# Notebook: a nanobody against a DUF6894 domain-containing protein

The target is the DUF6894 domain-containing protein from unclassified Methylobacterium; the sequence below may be one domain of it. Residues are numbered sequentially along each chain.

Target sequence: MSERFYFDLENGVITISDKEGVEAASLEEAMDEARKVISEMAEEIAEAFPGETWLLVVRDEAGSLVARLPIKA

Starting nanobody: QVQLVESGGGLVQAGGSLRLSCAASRSGILIYGMGWYRQAPGKQRELVADINIQGRTKYADSVKGRFTIARDNAKNTAYLQMNSLKPEDTAVYYCNADYVEGGVASLWGQGTQVTVSS

A model of the two together, with the target as the first chain:
Amino acid sequence: MSERFYFDLENGVITISDKEGVEAASLEEAMDEARKVISEMAEEIAEAFPGETWLLVVRDEAGSLVARLPIKA
Amino acid sequence: QVQLVESGGGLVQAGGSLRLSCAASRSGILIYGMGWYRQAPGKQRELVADINIQGRTKYADSVKGRFTIARDNAKNTAYLQMNSLKPEDTAVYYCNADYVEGGVASLWGQGTQVTVSS
């Protein structure tokens, strides 16, 4: 009994869509994974785009917005 | 500007190994996906392996267990370790990178020949 969630990257102009998504047993598990992903990419994004705000946007399988999380170290 | 520098191809006997490299030529870009596709004569180009910025990997069924893709984020470089090579792995291998520099874009390498003899 798992659900699929999609983690898109956005900066207000550009959207990088997550084509594969991640399976999670619950919304809580999906949010934990999202925070892990943020911690792993925050430094690379800050280096590539200093001063820009990027978001990890979590959507469910139906495409509904679940969360918008800032990508910060 | 941005170029993909490919290396590591060549001729090898069946059962042997090769390691392909694909490196972006500069920093200041976000590469969120890298991978290899291959095309054998008379066949369509097919995905071999890719890896995203989070380290998630995907492999074609035909290479799973034999090929391993890895990424060095500090160098914007991906590596494809190809073990237990078979004559059917013979193809031109093309590196692909998806990146952001102002907008989203995709970049392809020129391709490298891999030939596996029996």

The structures here are computed, and each verdict comes from predicted interface scores, not from measured affinities.

## First mutations in CDR1, CDR3 and CDR2

Trial 1 carried the mutation Gly28 to Arg in CDR1. In the starting design, Gly28 only grazed the target's Ala48. Against the target, the Arg28 form was predicted to perform better than the starting design, so it became the incumbent. Arg28 still made only marginal contact, now with target Ala48 and Pro50. The contacts explain little of the gain; a positive charge near the target's acidic Glu47 may have helped, although no salt bridge was modelled.

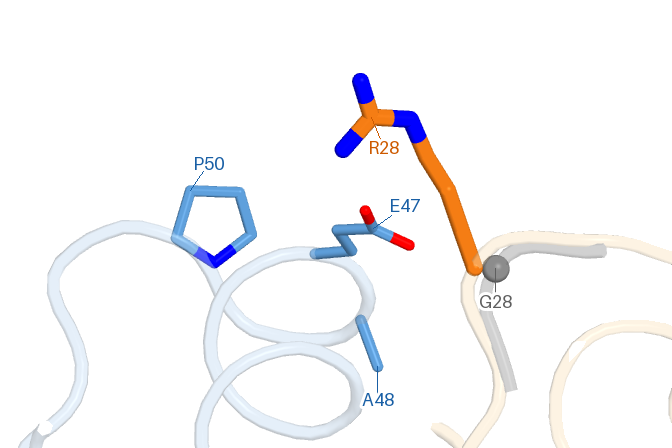
Close-up of Gly28 to Arg, with the old side chain gray, the new one orange, and target residues Glu47, Ala48 and Pro50 blue. Here and below, any dashes link polar atoms that lie close in one sampled model; the text counts only contacts that most of the models share.

Trial 2 carried the mutation Ala105 to Val in CDR3. Ala105 had no steady contact with the target. For Ala105 to Val, the model expected binding to fall sharply, and Ala105 stayed. No reliable placement of the variant on the target was predicted, so Val105 cannot be assigned any contacts. With none at Ala105 either, the contacts leave this result unexplained.

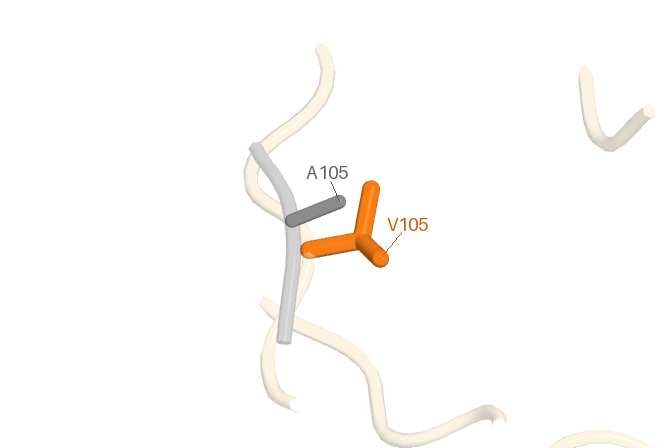
Close-up of Ala105 to Val, where no target residue is close enough to be drawn.

Trial 3 carried the mutation Arg56 to Tyr in CDR2. Arg56 formed a salt bridge with target Asp18, its side chain hydrogen-bonded to the backbone of target Gly21, and it lay against target Phe7, Glu20, Gly21 and Val22. With Tyr56 introduced, the predicted affinity of the binder for the target fell steeply, and Arg56 was kept. The model gave no dependable pose for the variant. A likely reason is that tyrosine, being neutral, cannot replace arginine's charge pairing with Asp18.

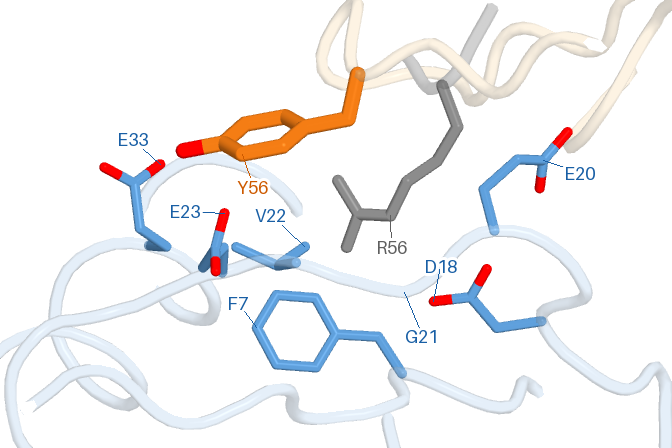
Close-up of Arg56 to Tyr, with target residues Phe7, Asp18, Glu20, Gly21, Val22, Glu23 and Glu33.

## CDR1 at positions 30 and 32

Trial 4 carried the mutation Leu30 to Tyr. Leu30 sat against target Glu44, Ile45 and Phe49, a mostly greasy patch with an acidic neighbor. Once Tyr30 was introduced, the binder became, by prediction, a far weaker one, and the incumbent stood. No trustworthy interface was modelled for the variant. Tyrosine is bulkier and more polar than leucine, which may suit this patch poorly.

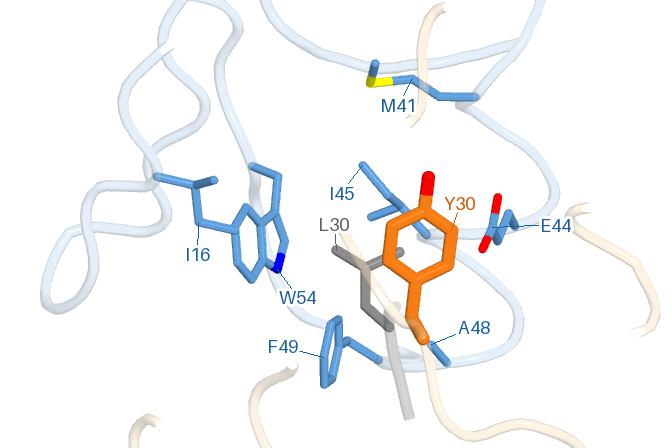
Close-up of Leu30 to Tyr, the variant laid onto the earlier design's pose, with target residues Ile16, Met41, Glu44, Ile45, Ala48, Phe49 and Trp54.

Trial 5 carried the mutation Tyr32 to Trp. Tyr32 rested against target Ile16. Against the target, the Trp32 form was predicted to perform far worse than the incumbent, which was retained. The variant's position on the target could not be predicted with confidence, so its new contacts are unknown. Tryptophan's greater size may have been hard to accommodate here.

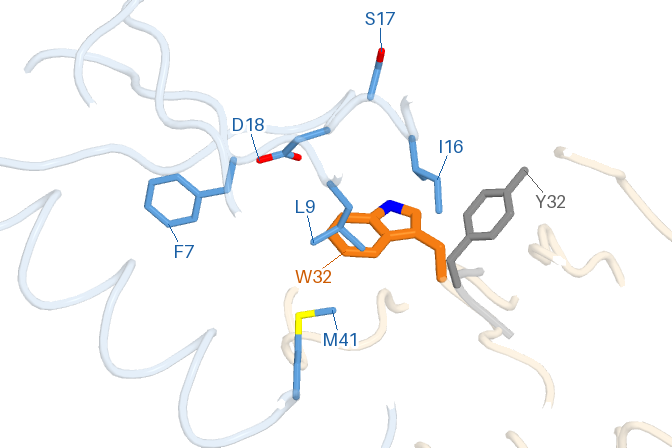
Close-up of Tyr32 to Trp, with target residues Phe7, Leu9, Ile16, Ser17, Asp18 and Met41.

## CDR2 position 54 and the CDR3 loop

Trial 6 combined three mutations: Gln54 to Trp in CDR2, and Tyr99 to Phe and Ala105 to Val in CDR3. Gln54's side chain hydrogen-bonded to the backbone of target Phe7; Tyr99 and Ala105 had no steady target contacts. For this combination, the model expected binding to rise strongly, and all three mutations were carried forward. Trp54 kept the hydrogen bond to Phe7's backbone and also covered target Phe7, Leu9, Ile16, Ser17 and Asp18. Phe99 and Val105 still made no steady contact. Nearby, Leu30 gained target Ala48 and Ile53 gained target Glu44, while Arg56 gave up its hydrogen bond to Gly21 and its contact with Val22. Trp54's broad aromatic surface is the likeliest contributor, but the three changes were not separated.

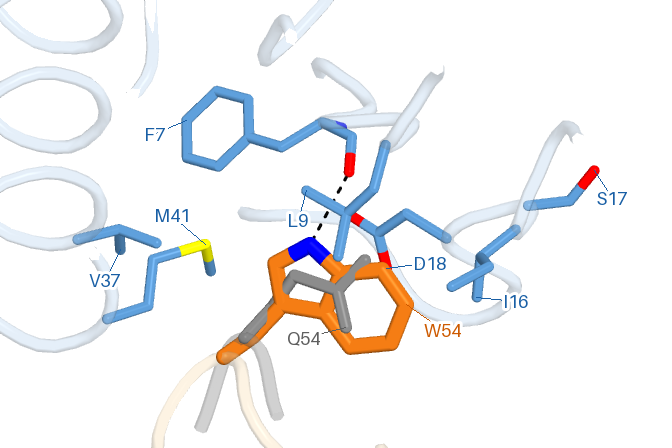
Close-up of Gln54 to Trp, with target residues Phe7, Leu9, Ile16, Ser17, Asp18, Val37 and Met41.

Trial 7 carried the mutation Val104 to Leu in CDR3. Val104 came only marginally within reach of target Ile14. With Leu104 introduced, the predicted affinity of the binder for the target rose, and the mutation joined the incumbent. Leu104 settled firmly against Ile14. Its longer hydrophobic side chain probably covers that isoleucine better.

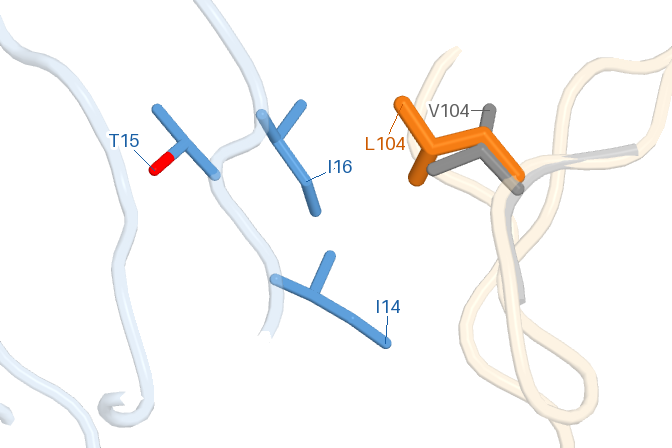
Close-up of Val104 to Leu, with target residues Ile14, Thr15 and Ile16.

## Combined and single mutations across CDR1, CDR2 and CDR3

Trial 8 combined three CDR1 mutations: Arg28 to His, Leu30 to Asn and Tyr32 to Phe. Arg28 lightly brushed target Glu47 and Ala48, Leu30 lay against Glu44, Ile45 and Phe49, and Tyr32 against Ile16. Once the three were introduced, the binder became, by prediction, a much weaker one, and none was kept. No dependable pose emerged. Polar asparagine is a plausible problem beside Ile45 and Phe49, but the trial cannot divide the loss among its mutations.

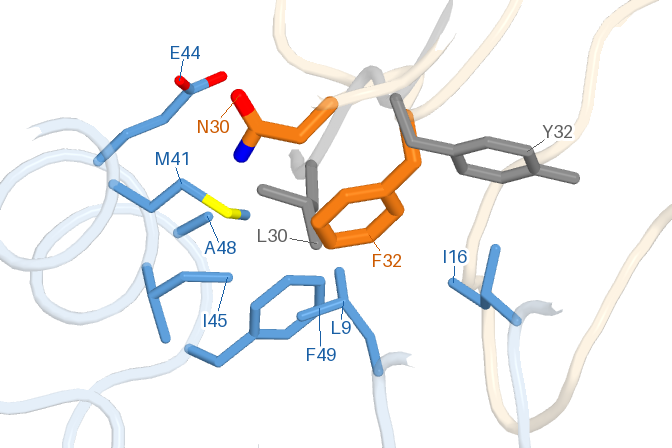
Close-up of Leu30 to Asn and Tyr32 to Phe, with target residues Leu9, Ile16, Met41, Glu44, Ile45, Ala48 and Phe49.

Trial 9 combined Arg28 to Tyr, Trp54 to Tyr and Leu104 to Arg. Arg28 had slight contact with target Glu47 and Ala48; Trp54 held the Phe7 backbone and covered Phe7, Leu9, Ile16, Ser17 and Asp18; Leu104 sat against Ile14. Against the target, the triple mutant was predicted to perform far worse than the incumbent, which remained in place. Tyr28 lay against Glu47. Tyr54 kept the hydrogen bond to Phe7's backbone and touched Phe7, Asp18, Val37 and Met41. Arg104 stayed on Ile14 and hydrogen-bonded to the backbone of Thr15, while the binder's Lys58 gained contact with Glu20. Since so many contacts survived, they do not account for the size of the drop, and no single mutation can be blamed.

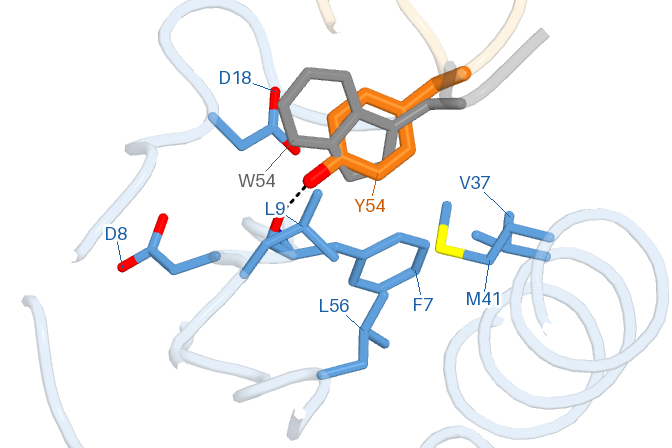
Close-up of Trp54 to Tyr, with target residues Phe7, Asp8, Leu9, Asp18, Val37, Met41 and Leu56.

Trial 10 carried the mutation Leu30 to Val in CDR1. Leu30 was in contact with target Glu44, Ile45 and Phe49. For Leu30 to Val, the model expected binding to fall sharply, and Leu30 was retained. The variant had no reliably predicted interface. Valine is hydrophobic but smaller, so it may fill this patch less completely.

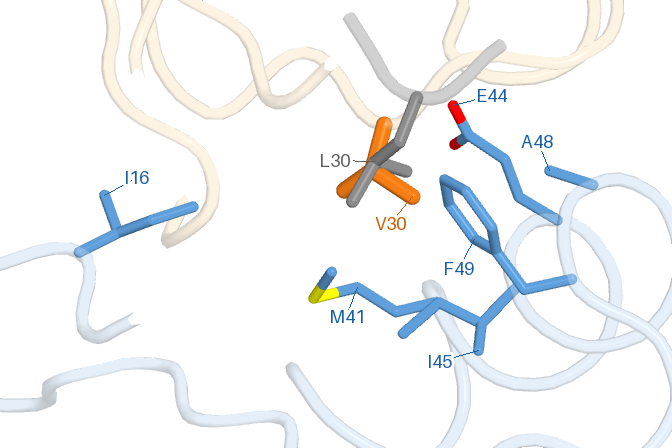
Close-up of Leu30 to Val, with target residues Ile16, Met41, Glu44, Ile45, Ala48 and Phe49.

Trial 11 carried the mutation Trp54 to Ser in CDR2. Trp54 hydrogen-bonded to Phe7's backbone and spread over target Phe7, Leu9, Ile16, Ser17 and Asp18. With Ser54 introduced, the predicted affinity of the binder for the target fell steeply, and Trp54 stayed. No convincing pose was found. Serine is small and polar, so it probably cannot replace the tryptophan's hydrophobic coverage.

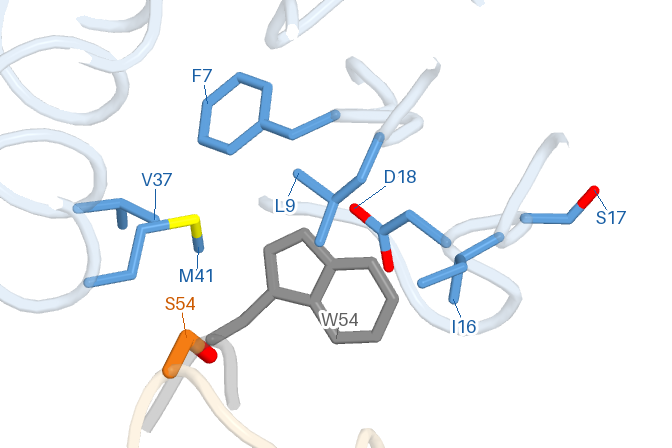
Close-up of Trp54 to Ser, the variant laid onto the earlier design's pose, with target residues Phe7, Leu9, Ile16, Ser17, Asp18, Val37 and Met41.

Trial 12 combined Ile53 to Leu and Arg56 to Tyr in CDR2 with Leu104 to Met in CDR3. Ile53 touched target Met41 and Glu44; Arg56 paired with Asp18, hydrogen-bonded to Gly21's backbone and lay against Gly21; Leu104 covered Ile14. Once all three were introduced, the binder became, by prediction, a far weaker one, and the incumbent was unchanged. Leu53 kept only Met41. Tyr56 made a hydrogen bond to Asp18 and touched Asp18 and Glu20, while Met104 reached both Ile14 and Ile16. Loss of the Arg56 salt bridge is a likely factor, though the other two mutations may share in the result.

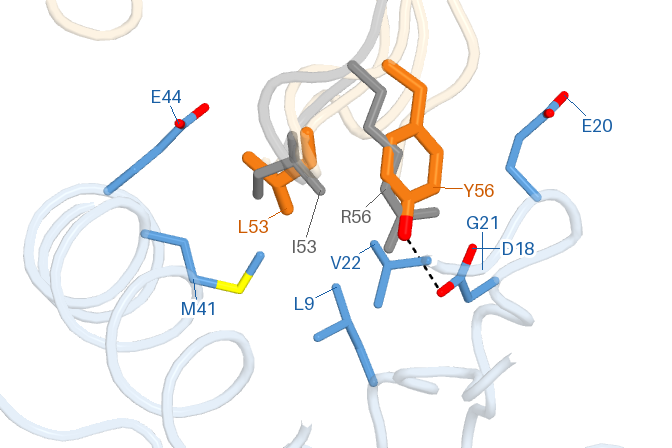
Close-up of Arg56 to Tyr and Ile53 to Leu, with target residues Leu9, Asp18, Glu20, Gly21, Val22, Met41 and Glu44.

## CDR1 position 30, then CDR2 position 54

Trial 13 carried the mutation Leu30 to Ile. Leu30 lay against target Glu44, Ile45 and Phe49. Against the target, the Ile30 form was predicted to perform far worse than the incumbent, so Leu30 remained. Ile30 kept Ile45 and Phe49 but not Glu44, and the salt bridge from the binder's framework Arg71 to Glu44 disappeared. Ile53 gained target Leu9, and Val100 gained the target's own Trp54. Isoleucine matches leucine in size and greasiness, so the differently branched shape may matter here.

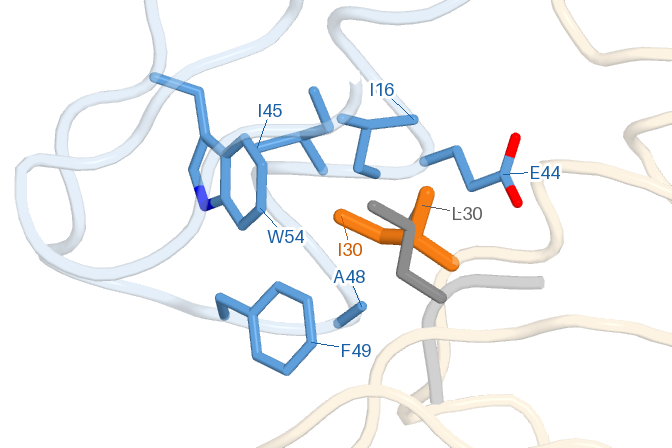
Close-up of Leu30 to Ile, with target residues Ile16, Glu44, Ile45, Ala48, Phe49 and Trp54.

Trial 14 carried the mutation Trp54 to Asp. The binder's Trp54 had its hydrogen bond to Phe7's backbone and its contacts with Phe7, Leu9, Ile16, Ser17 and Asp18. For Trp54 to Asp, the model expected binding to fall sharply, and the tryptophan stayed. No firm placement was predicted. Aspartate offers little hydrophobic surface and would bring a negative charge near the target's Asp18, a likely disadvantage.

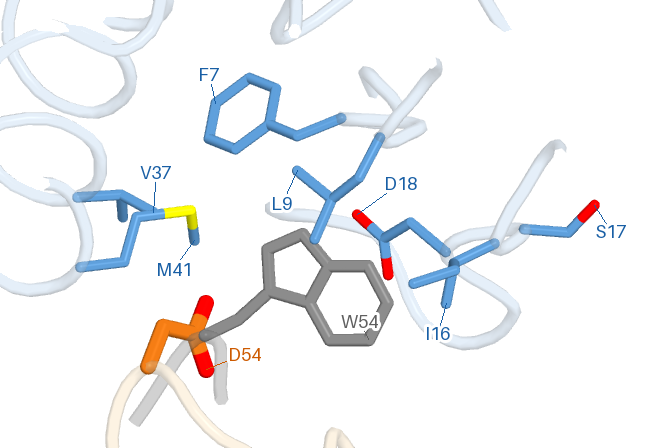
Close-up of Trp54 to Asp, the variant laid onto the earlier design's pose, with target residues Phe7, Leu9, Ile16, Ser17, Asp18, Val37 and Met41.

## CDR3 position 104 and the CDR2 contacts

Trial 15 carried the mutation Leu104 to Tyr. Leu104 rested against target Ile14. With Tyr104 introduced, the predicted affinity of the binder for the target fell, and Leu104 was kept. Tyr104 touched Ile14 and Thr15 and hydrogen-bonded to Thr15's backbone, while Val100 gained Ile14. The added contacts do not explain the decline.

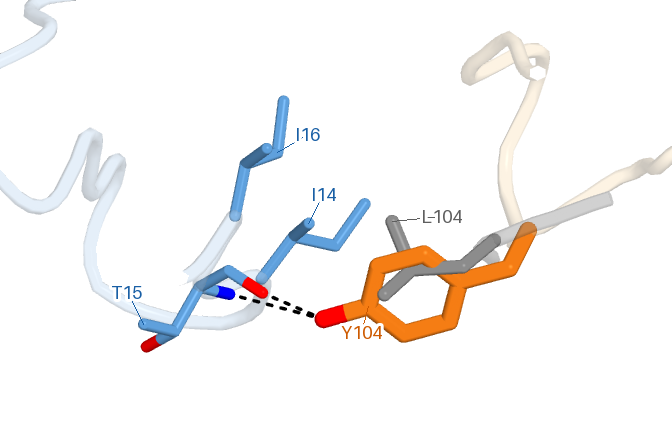
Close-up of Leu104 to Tyr, with target residues Ile14, Thr15 and Ile16.

Trial 16 combined Ile31 to Leu in CDR1 with Ile53 to Leu and Arg56 to Lys in CDR2. Ile31 had only a glancing contact with target Glu44; Ile53 touched Met41 and Glu44; Arg56 held Asp18 and Gly21. Once these were introduced, the binder became, by prediction, a much weaker one, and none was adopted. No reliable pose was available. Lysine keeps the positive charge, so charge alone may not be enough at position 56, but the other two mutations cloud that reading.

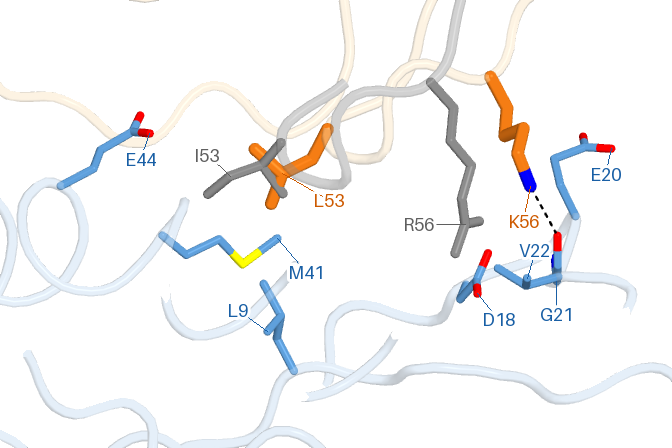
Close-up of Arg56 to Lys and Ile53 to Leu, with target residues Leu9, Asp18, Glu20, Gly21, Val22, Met41 and Glu44.

Trial 17 carried the mutation Trp54 to Leu. Trp54 hydrogen-bonded to Phe7's backbone and covered target Phe7, Leu9, Ile16, Ser17 and Asp18. Against the target, the Leu54 form was predicted to perform worse than the incumbent, and Trp54 stayed. Leu54 retained only Phe7 and Asp18, without the hydrogen bond. Tyr32 gained Leu9, and Leu104 moved from Ile14 to Ile16. Leucine is hydrophobic but smaller than tryptophan, which fits the reduced coverage.

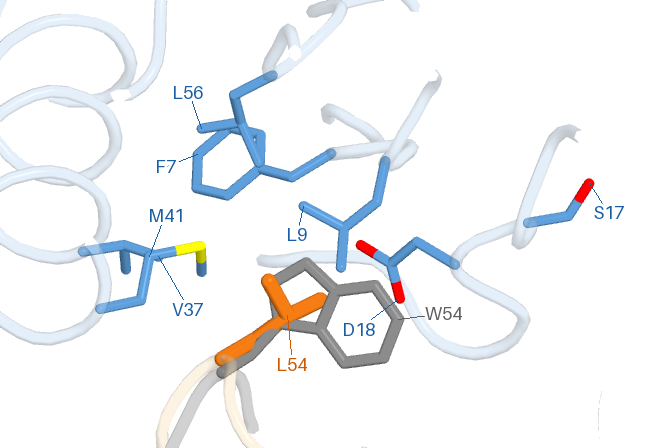
Close-up of Trp54 to Leu, with target residues Phe7, Leu9, Ser17, Asp18, Val37, Met41 and Leu56.

Trial 18 combined Ile31 to Val, Arg56 to Asn and Leu104 to Ile. Ile31 skimmed target Glu44, Arg56 held Asp18 and Gly21, and Leu104 sat against Ile14. For this combination, the model expected binding to fall sharply, and the incumbent was left as it was. Val31 still skimmed Glu44, Ile104 still covered Ile14, and Asn56 touched only Glu20. Neutral asparagine cannot supply arginine's charge pairing with Asp18, a likely contributor within this bundle.

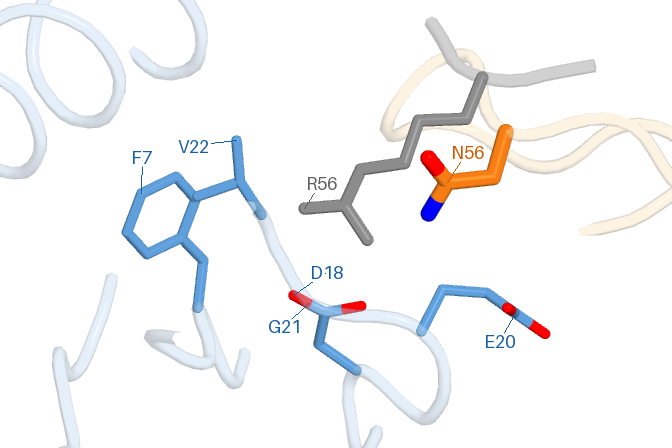
Close-up of Arg56 to Asn, with target residues Phe7, Asp18, Glu20, Gly21 and Val22.

## The whole interface

The best design overall was the incumbent set in trial 7. It carries Gly28 to Arg, Gln54 to Trp, Tyr99 to Phe, Val104 to Leu and Ala105 to Val, and it is predicted to bind far better than the starting design.

Final nanobody: QVQLVESGGGLVQAGGSLRLSCAASRSRILIYGMGWYRQAPGKQRELVADINIWGRTKYADSVKGRFTIARDNAKNTAYLQMNSLKPEDTAVYYCNADFVEGGLVSLWGQGTQVTVSS

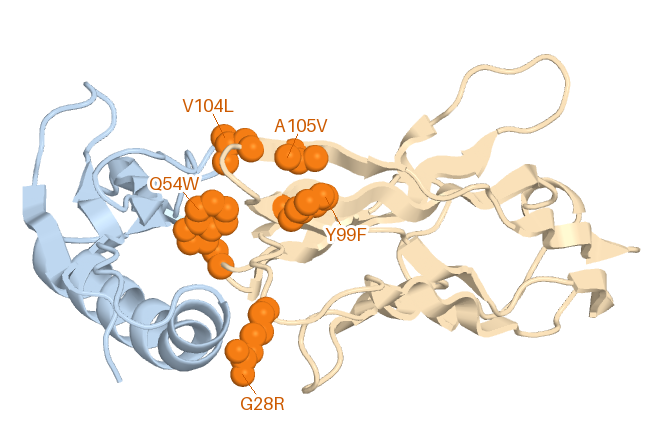
The whole final complex, with the target pale blue, the binder pale orange, and the side chains that differ from the start shown as orange spheres.

## What this target wants from a binder

The predictions favor a large, flat, hydrophobic side chain at position 54, where tryptophan spans target Phe7, Leu9, Ile16, Ser17 and Asp18. Leucine there was predicted to be worse, and serine and aspartate far worse. Tyrosine was tried only in a bundle, so its own effect is unresolved.

At position 30 they favor leucine specifically, against target Glu44, Ile45 and Phe49. Tyrosine, valine and even isoleucine each brought a large predicted loss alone, so being hydrophobic is not sufficient.

At position 56 they favor arginine, which pairs with target Asp18 and reaches Gly21's backbone. Tyrosine failed alone in the predictions; lysine and asparagine appeared only in losing combinations, so the case against them is weaker.

Position 104 suits a medium-sized hydrophobic residue facing target Ile14. Leucine was predicted to improve on valine, and tyrosine to fall short of leucine despite added contacts. Methionine, isoleucine and arginine were never tested alone there.

Tyr32, against target Ile16, is best not enlarged to tryptophan. Arg28 was favored over glycine, though its light contacts say little about why. Ile53, Val100 and the framework residues Arg71 and Lys75 complete the modelled interface, the last two through salt bridges to target Glu44 and Glu43. Val105 is a caution about context: it was predicted to be harmful alone, yet it belongs to the best design, alongside Trp54 and Phe99.